A binder at this site had to deal with three kinds of chemistry close together: a helix carrying positively charged arginines, a hydrophobic patch of leucines and aromatic rings, and a pair of negatively charged aspartates. The target was a bacterial DUF4327 domain-containing protein, and the binder was a nanobody. All the structures and outcomes described here came from computation, not measurement.

Target sequence: MNQQVIHPLARLQRQVRSLVERKLLKPSDSIWKIALLYGDDWAFLKQELLDYEFTMQDPVSELLLVERWDDEE

Starting nanobody: QVQLQESGGGLVQAGGSLRLSCAASGHTDSIFAIGWFRQAPGKEREFVGAISLIDGDLSYADSVKDRFTISRDNAKNTVYLEMNNLKPEDTAVYYCAARLLLSIDYSPPEKYDYWGQGTQVTVSS

Modelled complex:
């Protein structure tokens, strides 16, 4: 089965969902709290989130509600 | 502390198969991903593939994606690299590596914090 190209924010969302399921994050935590878990990747991911009109103060639960990540946004 | 040990390397004829194992010990709950790399004499270390231990996501280098499969056995803290249809150019020392942070791209070797000693795979024609 061939590897698919997946939107970076879809990968982030899947990982954050797993962290919430494992009780390592709360849905009410702000997006800012996940920065330390990504190290060098965070600068890129932060900009992607800002381009999608998230703020760092938004709760993780808002990130988890996105149904589709489009490159055009 | 994390320790990684590869096993399963050896000599195999072209077209054959091998399964490599990467056994992790120590603080294994801290591992977020396991990557496989290889290095042939005179070449740079090359990404082969990786598995995220958080969500099971898999990635592979284009040169191997139709022939190699990564899987894991959580009960044994072991990740496998199943190599099929092996070619002489697959000859290399194969390393597994552990990353203790999240990433959206596991291919750069500098992202990995712990490395195994390597296991030799030799593919003869």
């Amino acid at each position: 089965m061939n590897q698919q190209v997946i939107h970076p924010l879809a990968r982030l969302q899947r990982q954050v969902r797993s962290l919430v399921e494992r009780k390592l994050l709360k849905p009410s935590d702000s997006i800012w709290k996940i920065a330390l878990l990504y190290g060098d990747d965070w600068a890129f991911l932060k900009q992607e989130l800002l381009d999608y009109e998230f703020t760092m103060q938004d709760p993780v639960s808002e990130l988890l509600l996105v149904e589709r990540w489009d490159d055009e946004e | 502390q994390v320790q990684l040990q590869e096993s399963g390397g050896g000599l195999v004829q072209a077209g054959g198969s091998l399964r490599l194992s990467c056994a992790a010990s120590g603080h294994t709950d801290s591992i977020f991903a396991i990557g496989w790399f290889r290095q042939a004499p005179g070449k740079e270390r090359e990404f082969v593939g990786a598995i995220s231990l958080i969500d099971g996501d898999l990635s592979y280098a284009d040169s191997v994606k139709d022939r190699f499969t990564i899987s894991r056995d959580n009960a044994k803290n072991t990740v496998y690299l199943e190599m099929n249809n092996l070619k002489p150019e697959d000859t290399a020392v194969y390393y597994c590596a552990a990353r203790l942070l999240l990433s959206i791209d596991y291919s750069p070797p500098e992202k990995y914090d712990y490395w195994g000693q390597g296991t030799q795979v030799t593919v003869s024609s």

Numbering is sequential along each chain and follows no antibody scheme. In the starting model, CDR2 lay against the basic helix, with D55 and D57 pairing with target arginines. CDR3 supplied the hydrophobic residues L101, L102 and I104, while its S103 and K111 engaged target D41. Each variant was built on and compared with the baseline, meaning the best design up to that point.

The first variant changed L to Y at position 101 and S to Y at position 103, and it ranked far worse. L101 had rested on target L37, while S103 had hydrogen-bonded to target D41 and, through its backbone, Q15. The variant could not be placed reliably on the target. Two added rings may have crowded CDR3, but neither could be blamed individually.

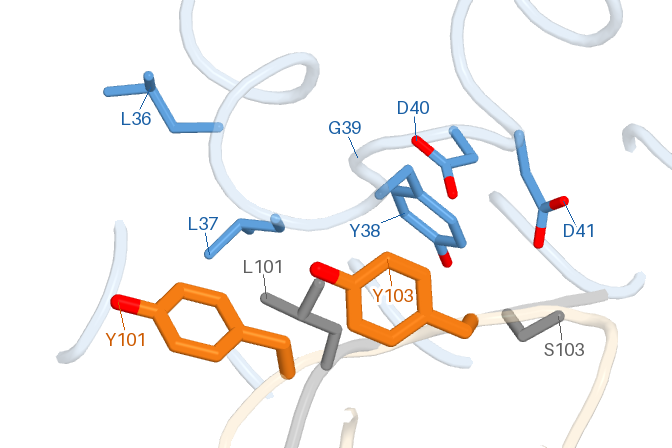
L to Y at position 101 and S to Y at position 103 beside target L36 to D41, with old side chains gray, new ones orange and target residues blue. In every panel, a dashed line is a polar contact in that particular model; the discussion ignores those that don't recur across predictions.

Combining L to F at position 101, D to N at position 105 and Y to R at position 106 was predicted to weaken binding. D105 and Y106 had only grazed target D41 and Q15, respectively, so L101 against target L37 was the main contact at stake. No dependable binding geometry emerged to show which change mattered.

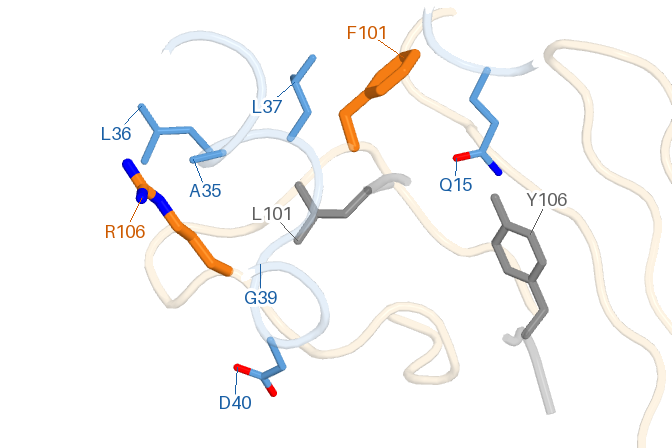
L to F at position 101 and Y to R at position 106, overlaid on the earlier pose near target Q15, L37 and D40.

A variant with I to Y at position 54, S to V at position 103 and Y to H at position 106 was far inferior by the score. I54 had bonded to target S18 through its backbone, and valine removed the hydroxyl that S103 had offered near target D41. The modelled complex was too uncertain to separate these effects.

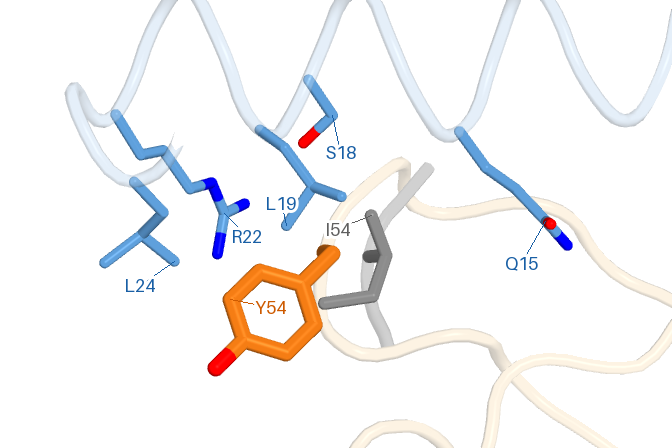
I to Y at position 54, with target Q15, S18, L19 and R22.

Changing I to N at position 54 on its own ranked better. Asparagine kept the backbone bond to target S18, added hydrogen bonds to R22 and the Q15 backbone, and lay against L19. Next door, binder D55 gained a backbone hydrogen bond to target R14. An amide can both donate and accept hydrogen bonds, which probably suited this largely polar helix face better than a hydrocarbon did. N54 was carried forward.

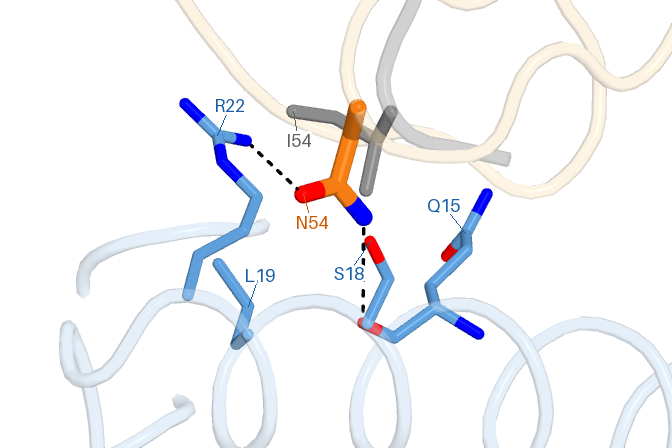
I to N at position 54 among target Q15, S18, L19 and R22.

Next, D to E at position 55 was predicted to be beneficial. The aspartate had formed a salt bridge with target R14, whereas the longer glutamate lay against Q15 and hydrogen-bonded to it. Binder D57 also lost its salt bridge to target R11 and its packing against R14. That exchange did not obviously account for the improvement, but E55 joined the baseline.

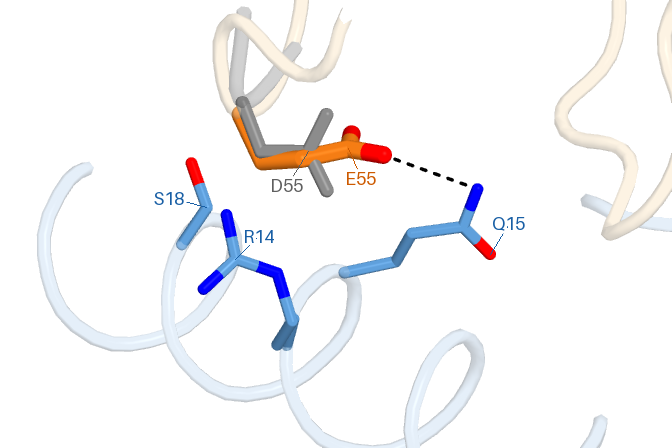
D to E at position 55 beside target R14, Q15 and S18.

The pair S to H at position 103 and Y to T at position 106 was predicted to be strongly deleterious. It replaced the serine that bonded to target D41 and the tyrosine that brushed Q15. With no trustworthy placement of the variant, the cause stayed unclear.

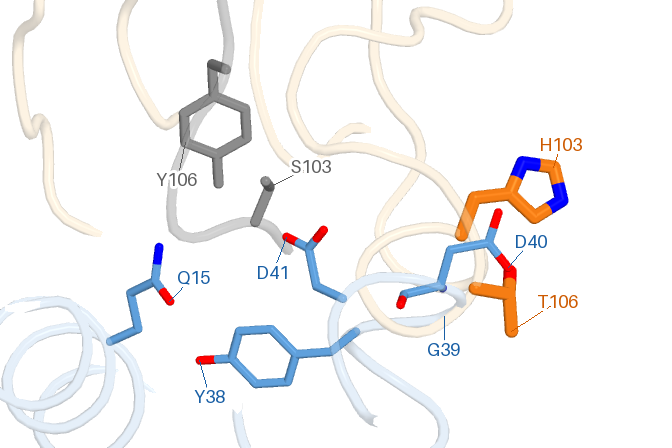
S to H at position 103 and Y to T at position 106, superimposed on the earlier pose near target Q15 and Y38 to D41.

Changing N to I at position 54 together with R to I at position 99 ranked far worse. I54 bonded to target S18 and R22 only through its backbone, and the bond to the Q15 backbone disappeared. R99 had skimmed target Y38, while I99 made no lasting contact. Gains elsewhere, including a restored salt bridge from binder D57 to target R11, did not compensate. Given the earlier single change at position 54, losing the amide probably contributed.

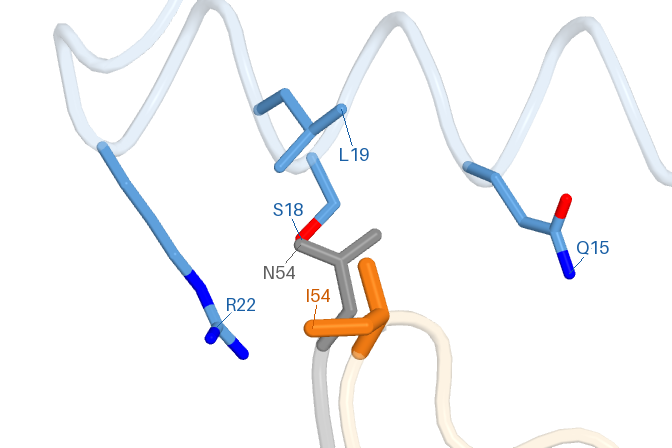
N to I at position 54, with target Q15, S18, L19 and R22.

Together, R to S at position 99, L to N at position 102 and Y to L at position 106 were predicted to weaken binding greatly. R99 and Y106 had been marginal, but L102 had nestled among target Q15, L19, L37 and Y38, with a main-chain hydrogen bond to L37. Putting a polar amide into that mostly hydrophobic spot was a plausible cause, although no reliable complex was available to confirm it.

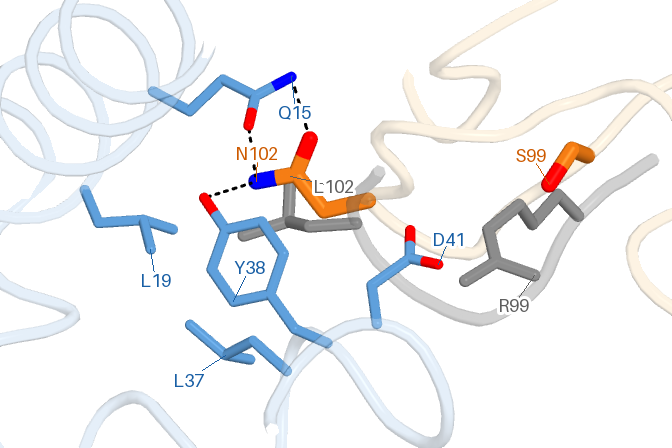
L to N at position 102 and R to S at position 99 near target L19, L37 and Y38.

As a single change, L to F at position 101 was far inferior by the score. Leucine had sat against target L37, and with phenylalanine the nanobody had no well-defined placement. Both residues are hydrophobic, so this position appeared to depend on shape or size as well.

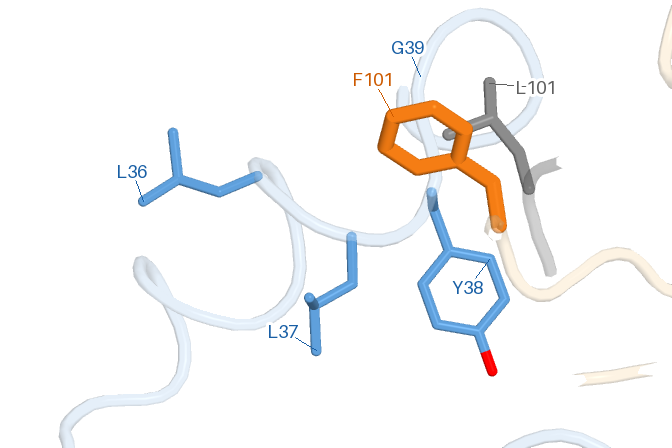
L to F at position 101 beside target L36, L37, Y38 and G39.

Changing S to D at position 52 and E to D at position 55 was predicted to strengthen binding. S52 had made no persistent contact, but D52 formed a salt bridge with target R11 and a hydrogen bond with Q15. Position 55 left Q15 to pair with target R11 and R14, and binder D57 regained its bridge to R11 and packed against both arginines.

Aspartate at position 55 had earlier ranked below glutamate, so context probably mattered. One reading is that D52 took over the Q15 bond, leaving D55 free to serve the arginines. Both changes entered the baseline.

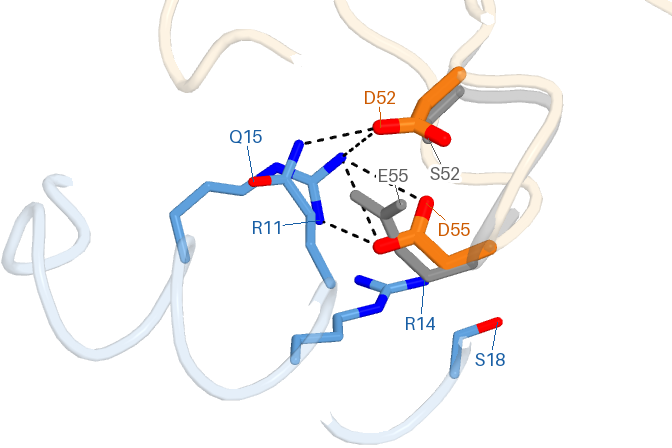
S to D at position 52 and E to D at position 55, with target R11, R14, Q15 and S18.

A variant carrying N to L at position 54, D to Q at position 57 and S to N at position 103 ranked far worse. It removed the amide that bonded to the target helix, a charge that paired with target R11 and R14, and the serine beside target D41. Any of these losses could have mattered, and the new contacts could not be modelled with confidence.

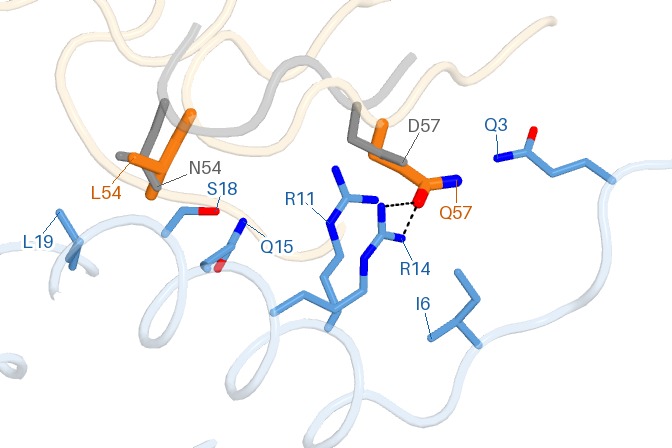
N to L at position 54 and D to Q at position 57 near target R11, R14, Q15 and L19.

The combination of N to W at position 54, S to F at position 103 and I to V at position 104 was predicted to be highly deleterious. W54 lay on target L19 and R22 but lacked the bonds to Q15 and S18, and F103 pressed against target D41 without hydrogen-bonding to it. V104 gained target L12 but lost F44. Despite new contacts elsewhere, binder D52 and D55 both lost their bridges to target R11, suggesting that extra packing was a poor substitute for the polar network.

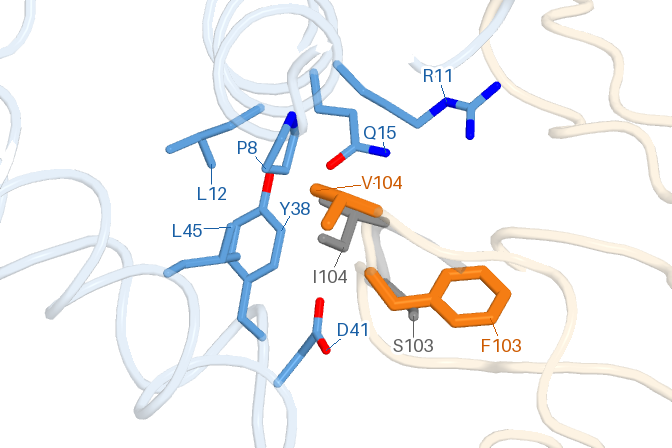
I to V at position 104 and S to F at position 103 among target P8, R11, L12, D41 and L45.

With N to G at position 54, L to G at position 101 and S to L at position 103, the design ranked far worse. G54 and L103 kept only backbone bonds, to target S18 and Q15 respectively, and G101 hardly reached L37. Binder D52 and D55 again lost their salt bridges to target R11. Glycine strips away side-chain contacts and adds flexibility, either of which could have unsettled the loops.

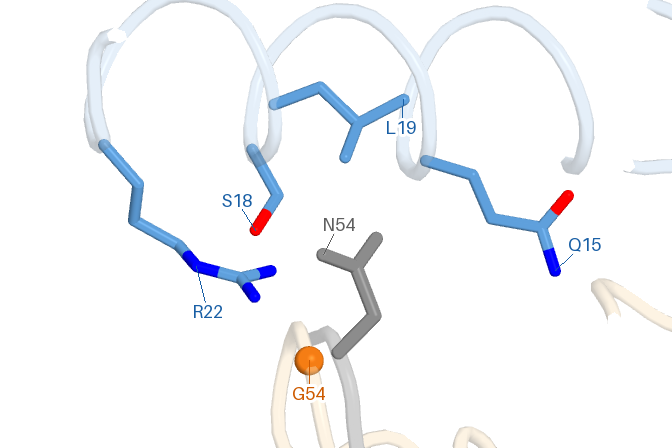
N to G at position 54 beside target Q15, S18, L19 and R22.

Changing G to S at position 56, D to N at position 57 and S to E at position 103 gave a variant that was superior by the score. S56 had no stable contact, and N57 stayed against target R11 without the former salt bridges. E103 kept the backbone bond to target Q15, stretched along G39, D40 and D41, and hydrogen-bonded to the backbones of both aspartates. Binder L101 extended its packing to target Y38 and G39, and L102 gained a main-chain bond to G39, although R99 lost a bond to the Y38 backbone.

A glutamate beside two aspartates would normally be expected to suffer repulsion. Backbone NH groups are good partners for a carboxylate, however, and those bonds may have outweighed the cost. All three changes were kept, with their individual contributions unresolved.

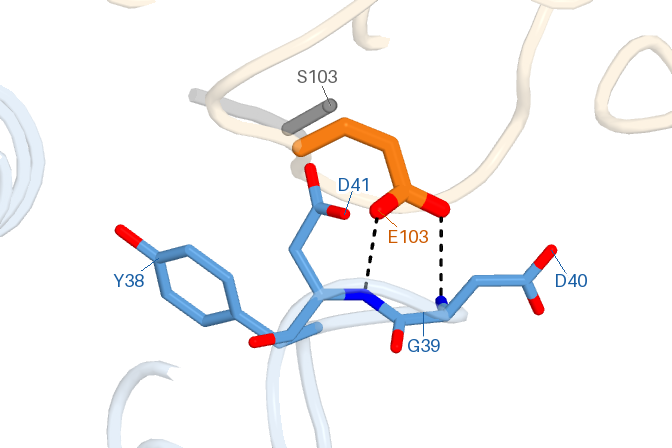
S to E at position 103, with target Y38, G39, D40 and D41.

Pairing N to D at position 57 with L to S at position 101 was predicted to weaken binding sharply. N57 had leaned on target R11, and L101 had covered target L37, Y38 and G39. The variant had no convincing pose, but since earlier baselines had accommodated D57, loss of the leucine was the likelier cause.

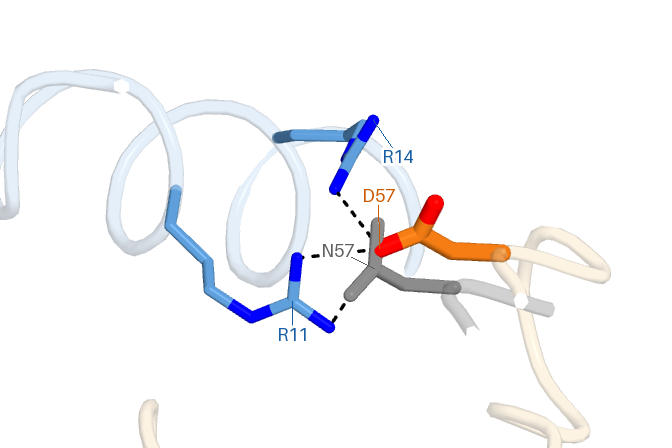
N to D at position 57 beside target R11 and R14.

By itself, D to S at position 55 ranked far worse. D55 had formed a salt bridge with target R11, which a short, neutral serine could not replace, and the binding geometry became uncertain. Both aspartate and glutamate had served in baselines, so negative charge seemed to be the important property here.

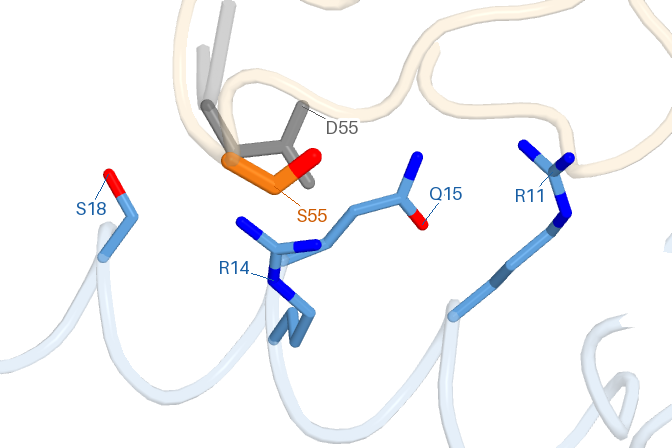
D to S at position 55 near target R11, R14, Q15 and S18.

The change of R to Q at position 99 was predicted to be deleterious. Although once marginal, R99 formed a salt bridge with target D40 in this baseline. Glutamine held no consistent contact, and binder K111 lost its packing against D40. New hydrogen bonds from binder Y106 to target R11 and Q15 apparently did not make up for the missing charge pair.

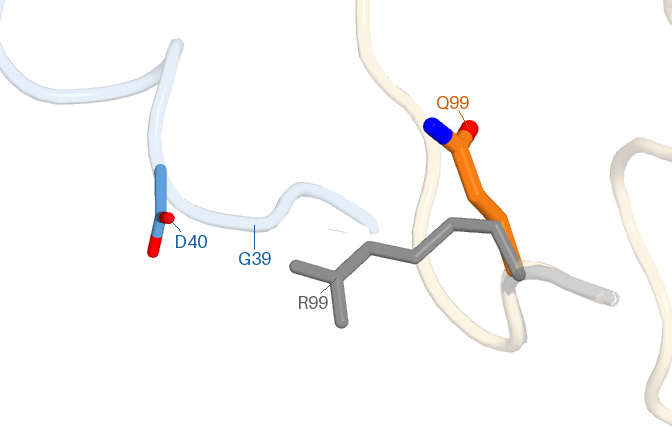
R to Q at position 99, with target G39 and D40.

Changing L to Y at position 102 was far inferior by the score. Leucine had fitted among target L19, L37 and Y38 while its main chain bonded to L37 and G39. A larger, rigid ring may have been incompatible with that close approach, though the variant's pose was too doubtful to tell.

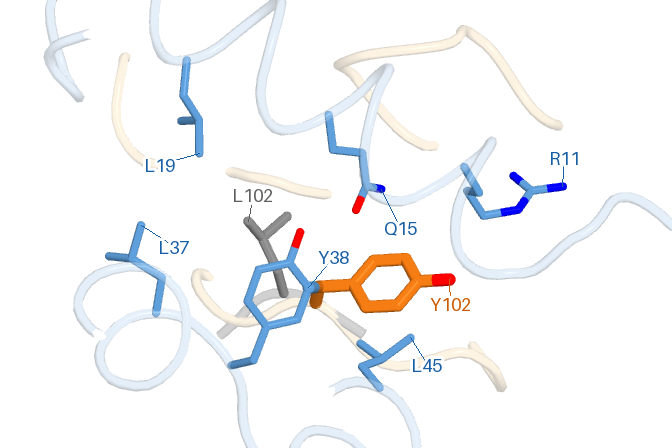
L to Y at position 102 among target Q15, L19, L37 and Y38.

The best design overall was therefore the baseline carrying S to D at position 52, I to N at position 54, G to S at position 56, D to N at position 57 and S to E at position 103, with position 55 back at its original aspartate. It ranked far better than the start, and its interface was predicted with confidence.

Final nanobody: QVQLQESGGGLVQAGGSLRLSCAASGHTDSIFAIGWFRQAPGKEREFVGAIDLNDSNLSYADSVKDRFTISRDNAKNTVYLEMNNLKPEDTAVYYCAARLLLEIDYSPPEKYDYWGQGTQVTVSS

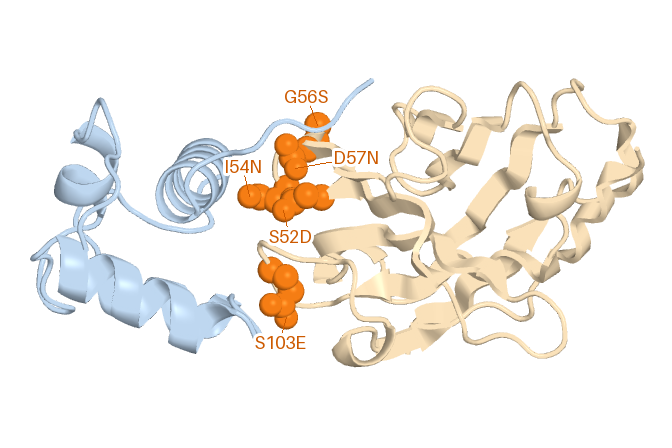
The whole final complex, with the target pale blue, the binder pale orange and side chains that differ from the start as orange spheres.

Against the target's basic helix, the predictions favored an acidic, polar CDR2: carboxylates at binder positions 52 and 55 for target R11, and asparagine at 54 for the Q15 backbone, L19 and R22. In CDR3 they favored leucines at 101 and 102 against the target's L37 to G39 stretch, with I104 retained against P8, F44 and L45. Around the target's acidic pair, the preferred arrangement had binder E103 bonding to the backbone while R99 and K111 paired with D40 and D41.

The clearest things to avoid, each predicted from a single change, were phenylalanine at 101, tyrosine at 102, and neutral replacements such as serine at 55 or glutamine at 99. Shrinking L101 or putting aromatic or hydrophobic residues at 103 was also disfavored, though only ever in combination with other changes.